An antibody Fv against a mycobacterial DUF4245 protein

The target was a DUF4245 domain-containing protein from the Mycobacteriaceae, possibly a single domain of it, with this sequence: MSSRIGYLAPSGKYLSLTQSNADEAALVASIKPESYASGTQDVDGVTWVVYESSDPEPVWTTKLSGPAQVAITGAGGTDEYRTLASATQKQSPLPIKRP

The binder was an antibody Fv, whose heavy and light variable domains started as follows: VH: QVQLVQSGAEVKKPGSSVKVSCKASGYNFVLHAIHWVRQAPGQGLEWMGEILLVFDKIDYNQRFKGRVTITADESTSTAYMELSSLRSEDTAVYYCARLDDEGGYGLGIWGQGTLVTVSS VL: DIVMTQTPLSLSVTPGQPASISCRSSQSLVASYGFTLLHWYLQKPGQSPQLLIYEASNRASGVPDRFSGSGSGTDFTLKISRVEAEDVGVYYCMQSVEYPNTFGQGTKLEIK

A model of the two together, with the target as the first chain:
Amino acid sequence: MSSRIGYLAPSGKYLSLTQSNADEAALVASIKPESYASGTQDVDGVTWVVYESSDPEPVWTTKLSGPAQVAITGAGGTDEYRTLASATQKQSPLPIKRP
Amino acid sequence: QVQLVQSGAEVKKPGSSVKVSCKASGYNFVLHAIHWVRQAPGQGLEWMGEILLVFDKIDYNQRFKGRVTITADESTSTAYMELSSLRSEDTAVYYCARLDDEGGYGLGIWGQGTLVTVSS
Amino acid sequence: DIVMTQTPLSLSVTPGQPASISCRSSQSLVASYGFTLLHWYLQKPGQSPQLLIYEASNRASGVPDRFSGSGSGTDFTLKISRVEAEDVGVYYCMQSVEYPNTFGQGTKLEIK
């Protein structure tokens, strides 16, 4: 079960925010198969795991309050990832549409 | 439940301004753009602009050439569209809308519409 | 601006019969990130528009499977396999690949 928001960021580059009940590995694999955890980013005290692959667009992921795993990916710059991550962790989770 | 509720109908005189509100609920207001679309009586749909707070991004249809101002108040989860220098051809139903959560880039959630009538 | 041209502008259909609506754009609707940003809406009498098809061919939630979208590039088609009375209204295509977003003129569907 997942939901996704697409963005055209200020740079003109695409970003995507996905929320899922899947665990971290399952969500990341659905976005970027054959990726590996390569590091972390701290965004206002919340740790986001960074996944990389042969694809140059990383996946940032964290678990929010409750069961929701979220992920950010796309061609946007690091500052745009951080902006989206900060807003995501401060707000209510996205609606989950799985009746 | 995701909902967009707009302010009530208005009757305006030519040369004045109107400000339509769109109160959002049931979702993270900052993360979802609000689009504005209007429809003159018996006519098609016309995109006016959008606001996306997470990136402080506002985009306008150049047809309106500075007559449209789109704003939002995060604390009340309310978007606003103001149209100035009103003319009779601005008589229309004004809608706010946002992308559906599982509808990709399609506008799947719409307000009920606000009729603005411009008459002498 | 991208011009969206719908044909026909009106249809009168016997219930149970198919309907087909064409939308052509003045330029490609494939975004740089690979999605085809063409969407279809139905506006039933007295109601707000509702999303039917997004990204050319995907049905929105709750939309019956008698609705289908197809096409690529600049030529797109919405099909209703068996028209029902509830399908009455005006159908619009819309592009969201660039600003300003633009709609087709609309196709009014009526029941005979």

The site on the target took in the strand residues S2 to A9 and Y14 to L17, a helical face from E80 to T88, and loop residues at P10 and from Q91 onward. Numbering is sequential along each chain, with no antibody scheme applied, and binder residues are marked heavy or light. Every structure and binding effect here was computed, and none has been checked by experiment. Each variant was built on the best design so far, the incumbent, and compared with it.

All told, the first variant, heavy L31I in CDR-H1, was predicted to bind about as well as the start. The leucine lay against target A87 and made a backbone hydrogen bond to target Y7. Isoleucine kept both and also reached target L84 and L94. Elsewhere, heavy V54 met target T83, while light F35 left target Y14. The extra hydrophobic contact brought no net advantage, and leucine stayed.

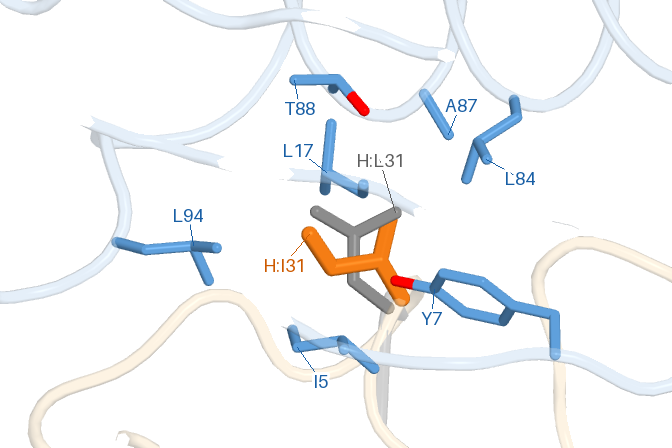
Heavy L31I, with the old side chain in gray, the new one in orange, and target residues including Y7, L84, A87 and L94 in blue. In every panel, a dashed line is a polar contact in that particular model; a bond that most other predictions lack is treated as absent in the text.

Under heavy F55M, in CDR-H2, the predicted affinity fell steeply. The phenylalanine had spanned two parts of the target, touching Y7, A9 and P10 on one side and the helix residues E80 and T83 on the other. With methionine, the complex could not be modelled reliably, so there were no new contacts to inspect. A reasonable inference is that a broad, rigid ring filled this space in a way that a flexible chain could not.

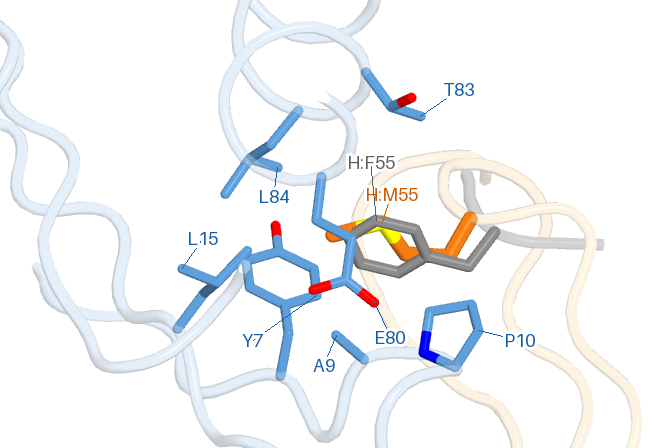
Heavy F55M among target Y7, A9, P10, E80 and T83.

Consider next heavy E102R in CDR-H3, together with light F35W in CDR-L1. Relative to the incumbent, the computed affinity was essentially level. The glutamate had rested against target K97, whereas the arginine only grazed target S3. On the light chain, the aromatic contact moved from target Y14 to R4. Light A31 and L37 now met target Y14, and light E55 formed a salt bridge with target R4. Gains and losses may have cancelled, and neither replacement was kept.

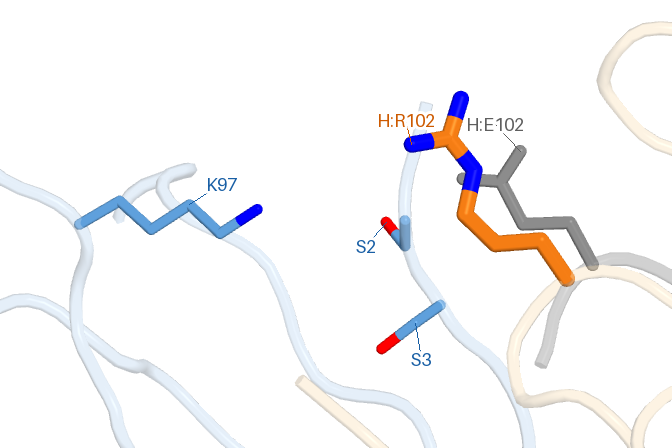
Heavy E102R with target S2, S3 and K97.

Carrying heavy D101G and light F35R, the binder was expected to hold the target much as the incumbent did. The CDR-H3 aspartate had only brushed target S3, R4 and K97, and glycine still brushed the first two, so there was apparently little to lose. The light-chain arginine made a hydrogen bond to target Y14 where the phenylalanine had packed against it. The starting design remained the incumbent.

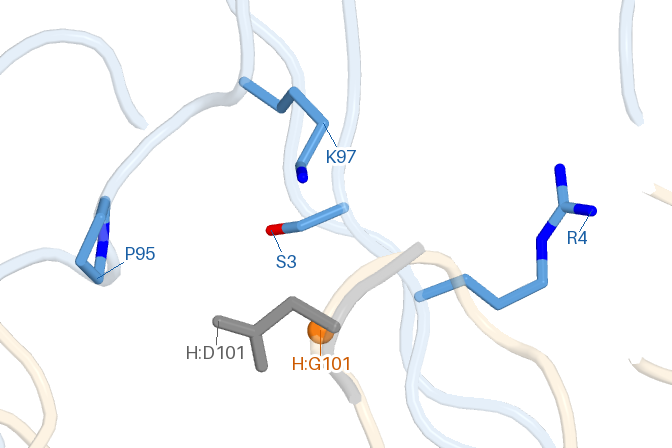
Heavy D101G beside target S3, R4, P95 and K97.

Taken alone, light F35R gave a variant predicted to bind more weakly. Here the ring's contact with target Y14 gave way to a positive charge close to target R4, which suggests repulsion. In the previous variant the same arginine had found a hydrogen bond, so the glycine at heavy 101 may have allowed a more comfortable arrangement.

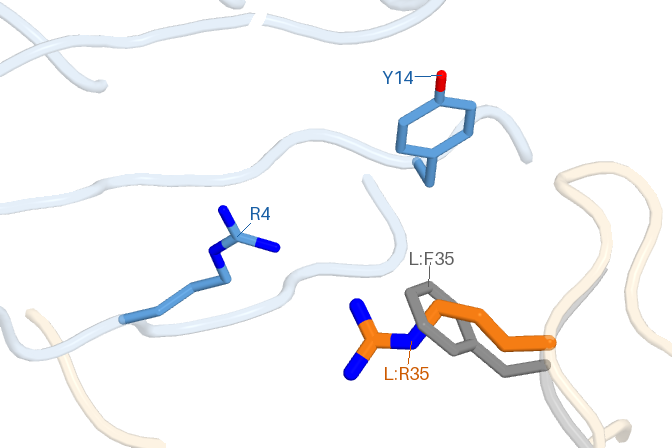
Light F35R with target R4 and Y14.

Under heavy D100E and heavy E102L together, the modelled affinity hardly moved. Both original residues had engaged target K97, the aspartate through a salt bridge. Afterward, heavy E100 had no consistent partner and heavy L102 merely skimmed target S2. Those contacts with the lysine therefore seemed dispensable, as charge pairs often are when water competes for them. The pair was set aside.

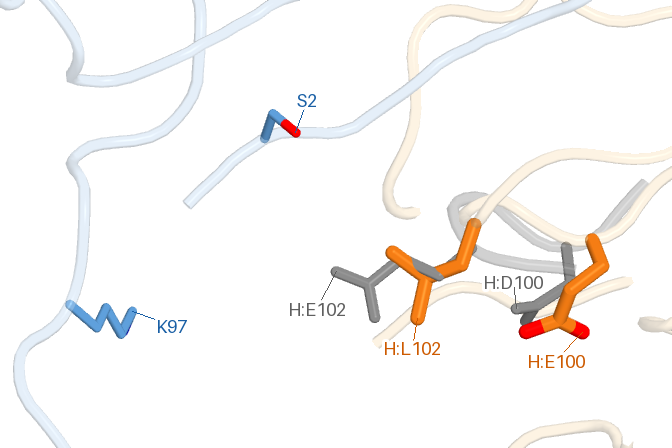
Heavy D100E and E102L with target S2 and K97.

Now take light Y33D, in CDR-L1. Against the incumbent, the predicted affinity was neither clearly raised nor lowered. Aspartate touched target Y14 as the tyrosine had, and light A31 took over from light F35 as another partner of that residue. A large ring did not appear necessary at light 33, but removing it offered no advantage, and the incumbent stood.

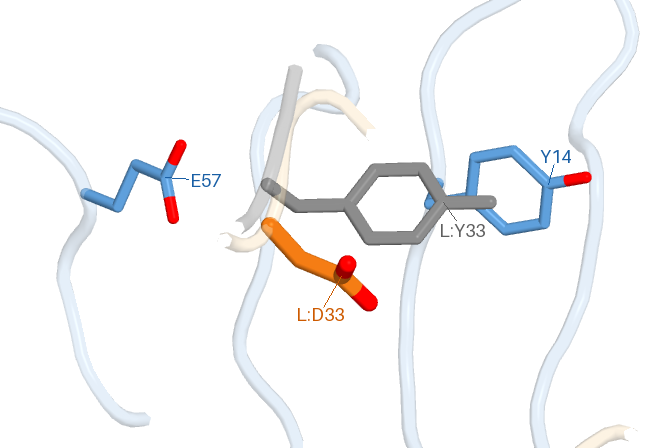
Light Y33D near target Y14 and E57, with the old binder superimposed on the new pose.

With light F35L, the binder was probably about as strong as the incumbent, by prediction. The phenylalanine had leaned on target Y14, and leucine made no lasting contact with the target. This replacement was not kept either, but it suggested that the lone arginine had suffered more from its charge than from the missing ring.

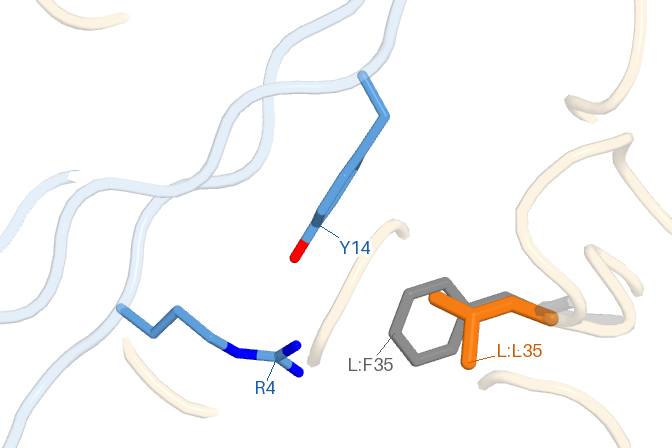
Light F35L alongside target R4 and Y14.

All told, the heavy H32Y variant was predicted to bind far more strongly. In CDR-H1, the histidine had touched target I5, and tyrosine reached both I5 and L94, linking the strand to the loop. Nearby, heavy N28 gained a hydrogen bond to the backbone of target A87 and heavy L31 met target L17, although heavy Y105 lost target Y14. Plausibly, this hydrophobic patch preferred a larger nonpolar surface to the polar imidazole. This variant became the incumbent.

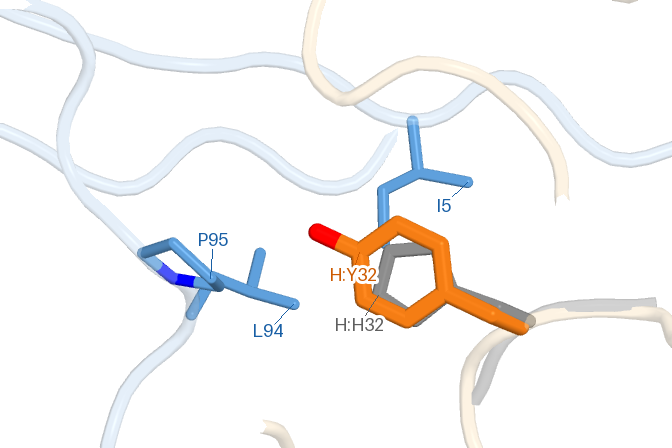
Heavy H32Y with target I5, L94 and P95.

Under heavy N28H, in the same loop, the computed affinity moved downward. Asparagine had touched target Q91 and hydrogen-bonded to the backbone of target A87. Histidine instead bonded to target Q91 and the S92 backbone, and lay against both and L94. Further contacts appeared elsewhere, including a backbone bond from heavy G103 to target R4, but heavy L31 lost target L17 and heavy F55 lost target A9. The lost interactions may have been worth more than their successors, and asparagine stayed.

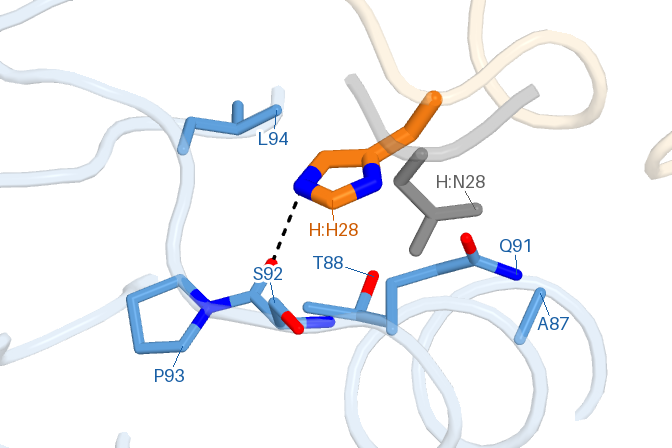
Heavy N28H beside target A87, Q91, S92 and L94.

Consider heavy D101F combined with light Y33N. The predicted affinity stayed close to the incumbent's. Where the aspartate had scarcely reached target S3 and R4, phenylalanine settled against target S3, R4, I5, L17, T18, Q19 and L94, and its backbone bonded to that of R4, as did the backbone of heavy G104. Light N33 kept the tyrosine's contact with target Y14 but not with L8, and light F35 left target Y14. The contacts did not explain why so much new packing yielded so little, and the pair was not adopted.

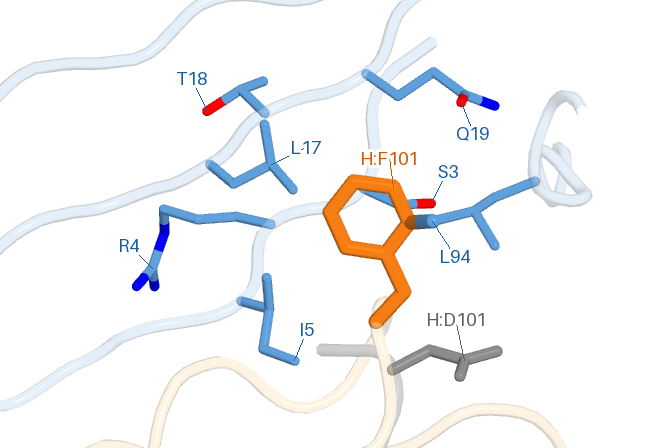
Heavy D101F among target S3, R4, I5, L17, Q19 and L94.

Carrying heavy Y105W, in CDR-H3, the design was expected to be a stronger binder than the incumbent. The tyrosine had been making a hydrogen bond to the backbone of target L8. Tryptophan gave that up and lay across target G6, Y7 and Y14, while light F35 gained contact with target R4. Glycine leaves a strand's surface open, and the broad indole probably covered it well. The new incumbent held heavy Y32 and W105.

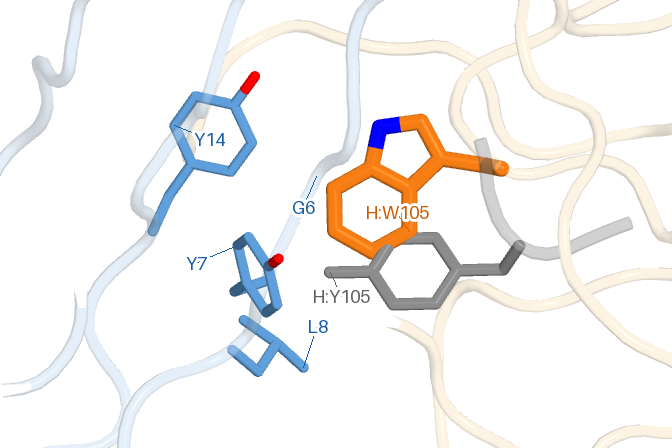
Heavy Y105W with target G6, Y7, L8 and Y14.

Overall, the heavy Y32R variant bound more weakly in the prediction. Arginine kept the tyrosine's contact with target I5 but lost L94, and target R4 lost both its contact with light F35 and its salt bridge to light E55. A charged group was probably a poor match for this hydrophobic patch, and the replacement was dropped.

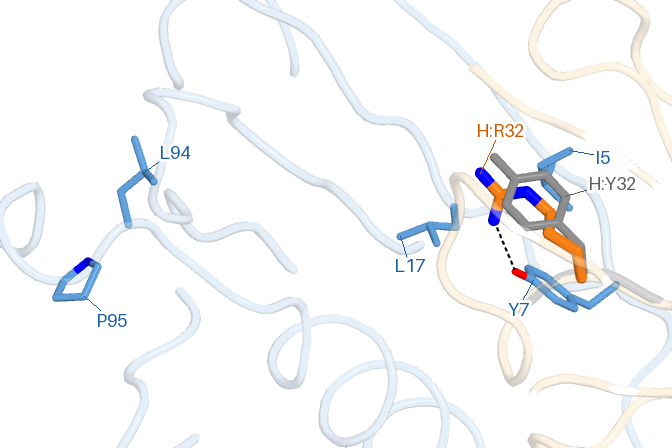
Heavy Y32R near target I5, Y7, L17 and L94.

Under heavy Y32I with light Y33N, the predicted affinity moved upward. Isoleucine also kept target I5 and lost L94, so that loss alone was unlikely to explain the arginine result. Light N33 again retained target Y14 without L8. Heavy G104 now formed backbone-to-backbone hydrogen bonds with target R4 and G6, and light A31 met target Y14, while light F35 left it and heavy V54 left target Y7. The smaller side chains may have let CDR-H3 settle along the target strand, though neither replacement was tested alone. Both were carried forward.

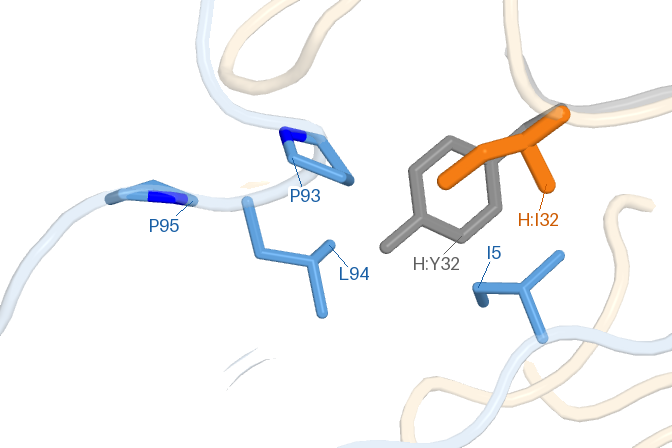
Heavy Y32I with target I5, P93, L94 and P95.

Then consider heavy D101Y. Relative to the incumbent, the modelled affinity was sharply lowered. By this stage the aspartate touched target L94 and shared a backbone hydrogen bond with target R4. Tyrosine lost both and lay against target S3 and P95. Heavy N28 also lost its hydrogen bonds to the target backbone at A87, Q91 and P93, despite some added packing by heavy L31 and V54. Since phenylalanine had been tolerated at heavy 101 in an earlier combination, the harm may have depended on the surrounding residues or on the added hydroxyl.

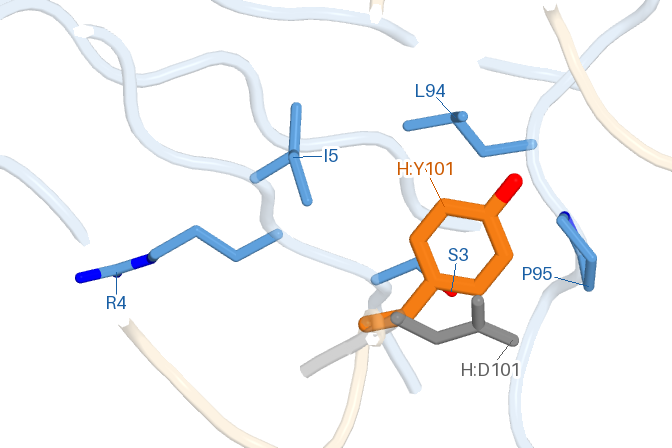
Heavy D101Y beside target S3, R4, L94 and P95.

The best design overall thus carried heavy H32I, heavy Y105W and light Y33N. It had a confidently modelled interface and was predicted to bind far better than the start. Its sequences were: VH: QVQLVQSGAEVKKPGSSVKVSCKASGYNFVLIAIHWVRQAPGQGLEWMGEILLVFDKIDYNQRFKGRVTITADESTSTAYMELSSLRSEDTAVYYCARLDDEGGWGLGIWGQGTLVTVSS VL: DIVMTQTPLSLSVTPGQPASISCRSSQSLVASNGFTLLHWYLQKPGQSPQLLIYEASNRASGVPDRFSGSGSGTDFTLKISRVEAEDVGVYYCMQSVEYPNTFGQGTKLEIK

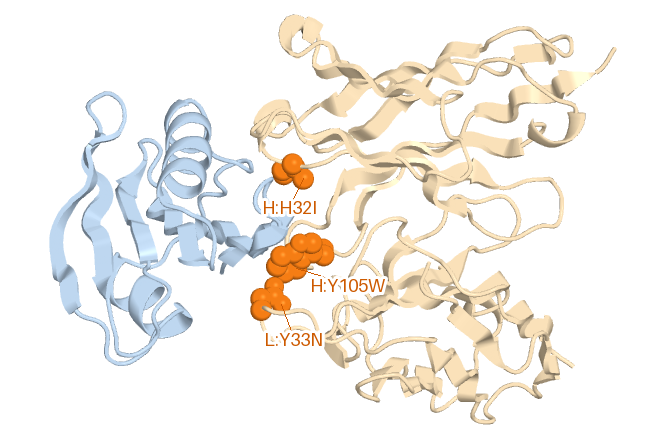
The whole final complex, with the target in pale blue, the binder in pale orange, and heavy I32, heavy W105 and light N33 as orange spheres.

So what did this target want from a binder? The predictions favored an interface carried mainly by the heavy chain, with phenylalanine at heavy 55 between the target's strand and helix, and tryptophan at heavy 105 over target G6, Y7 and Y14. At heavy 32 they favored an uncharged, largely hydrophobic side chain against target I5, either tyrosine or, better still when paired with light N33, isoleucine. Leucine and isoleucine served about equally at heavy 31. The favored design also gripped the target's backbone, through asparagine at heavy 28 and the main chain of heavy D101 and G104. The light chain gathered around target Y14 and offered E55 to target R4, with some freedom at light 33 and 35, as there was at heavy 100 and 102.

The predictions argued against methionine at heavy 55, histidine at heavy 28, arginine at heavy 32, arginine alone at light 35 near target R4, and tyrosine at heavy 101 once CDR-H3 had paired with the target strand. They gave no reason to add contacts for their own sake, particularly at the cost of existing hydrogen bonds to the target's backbone.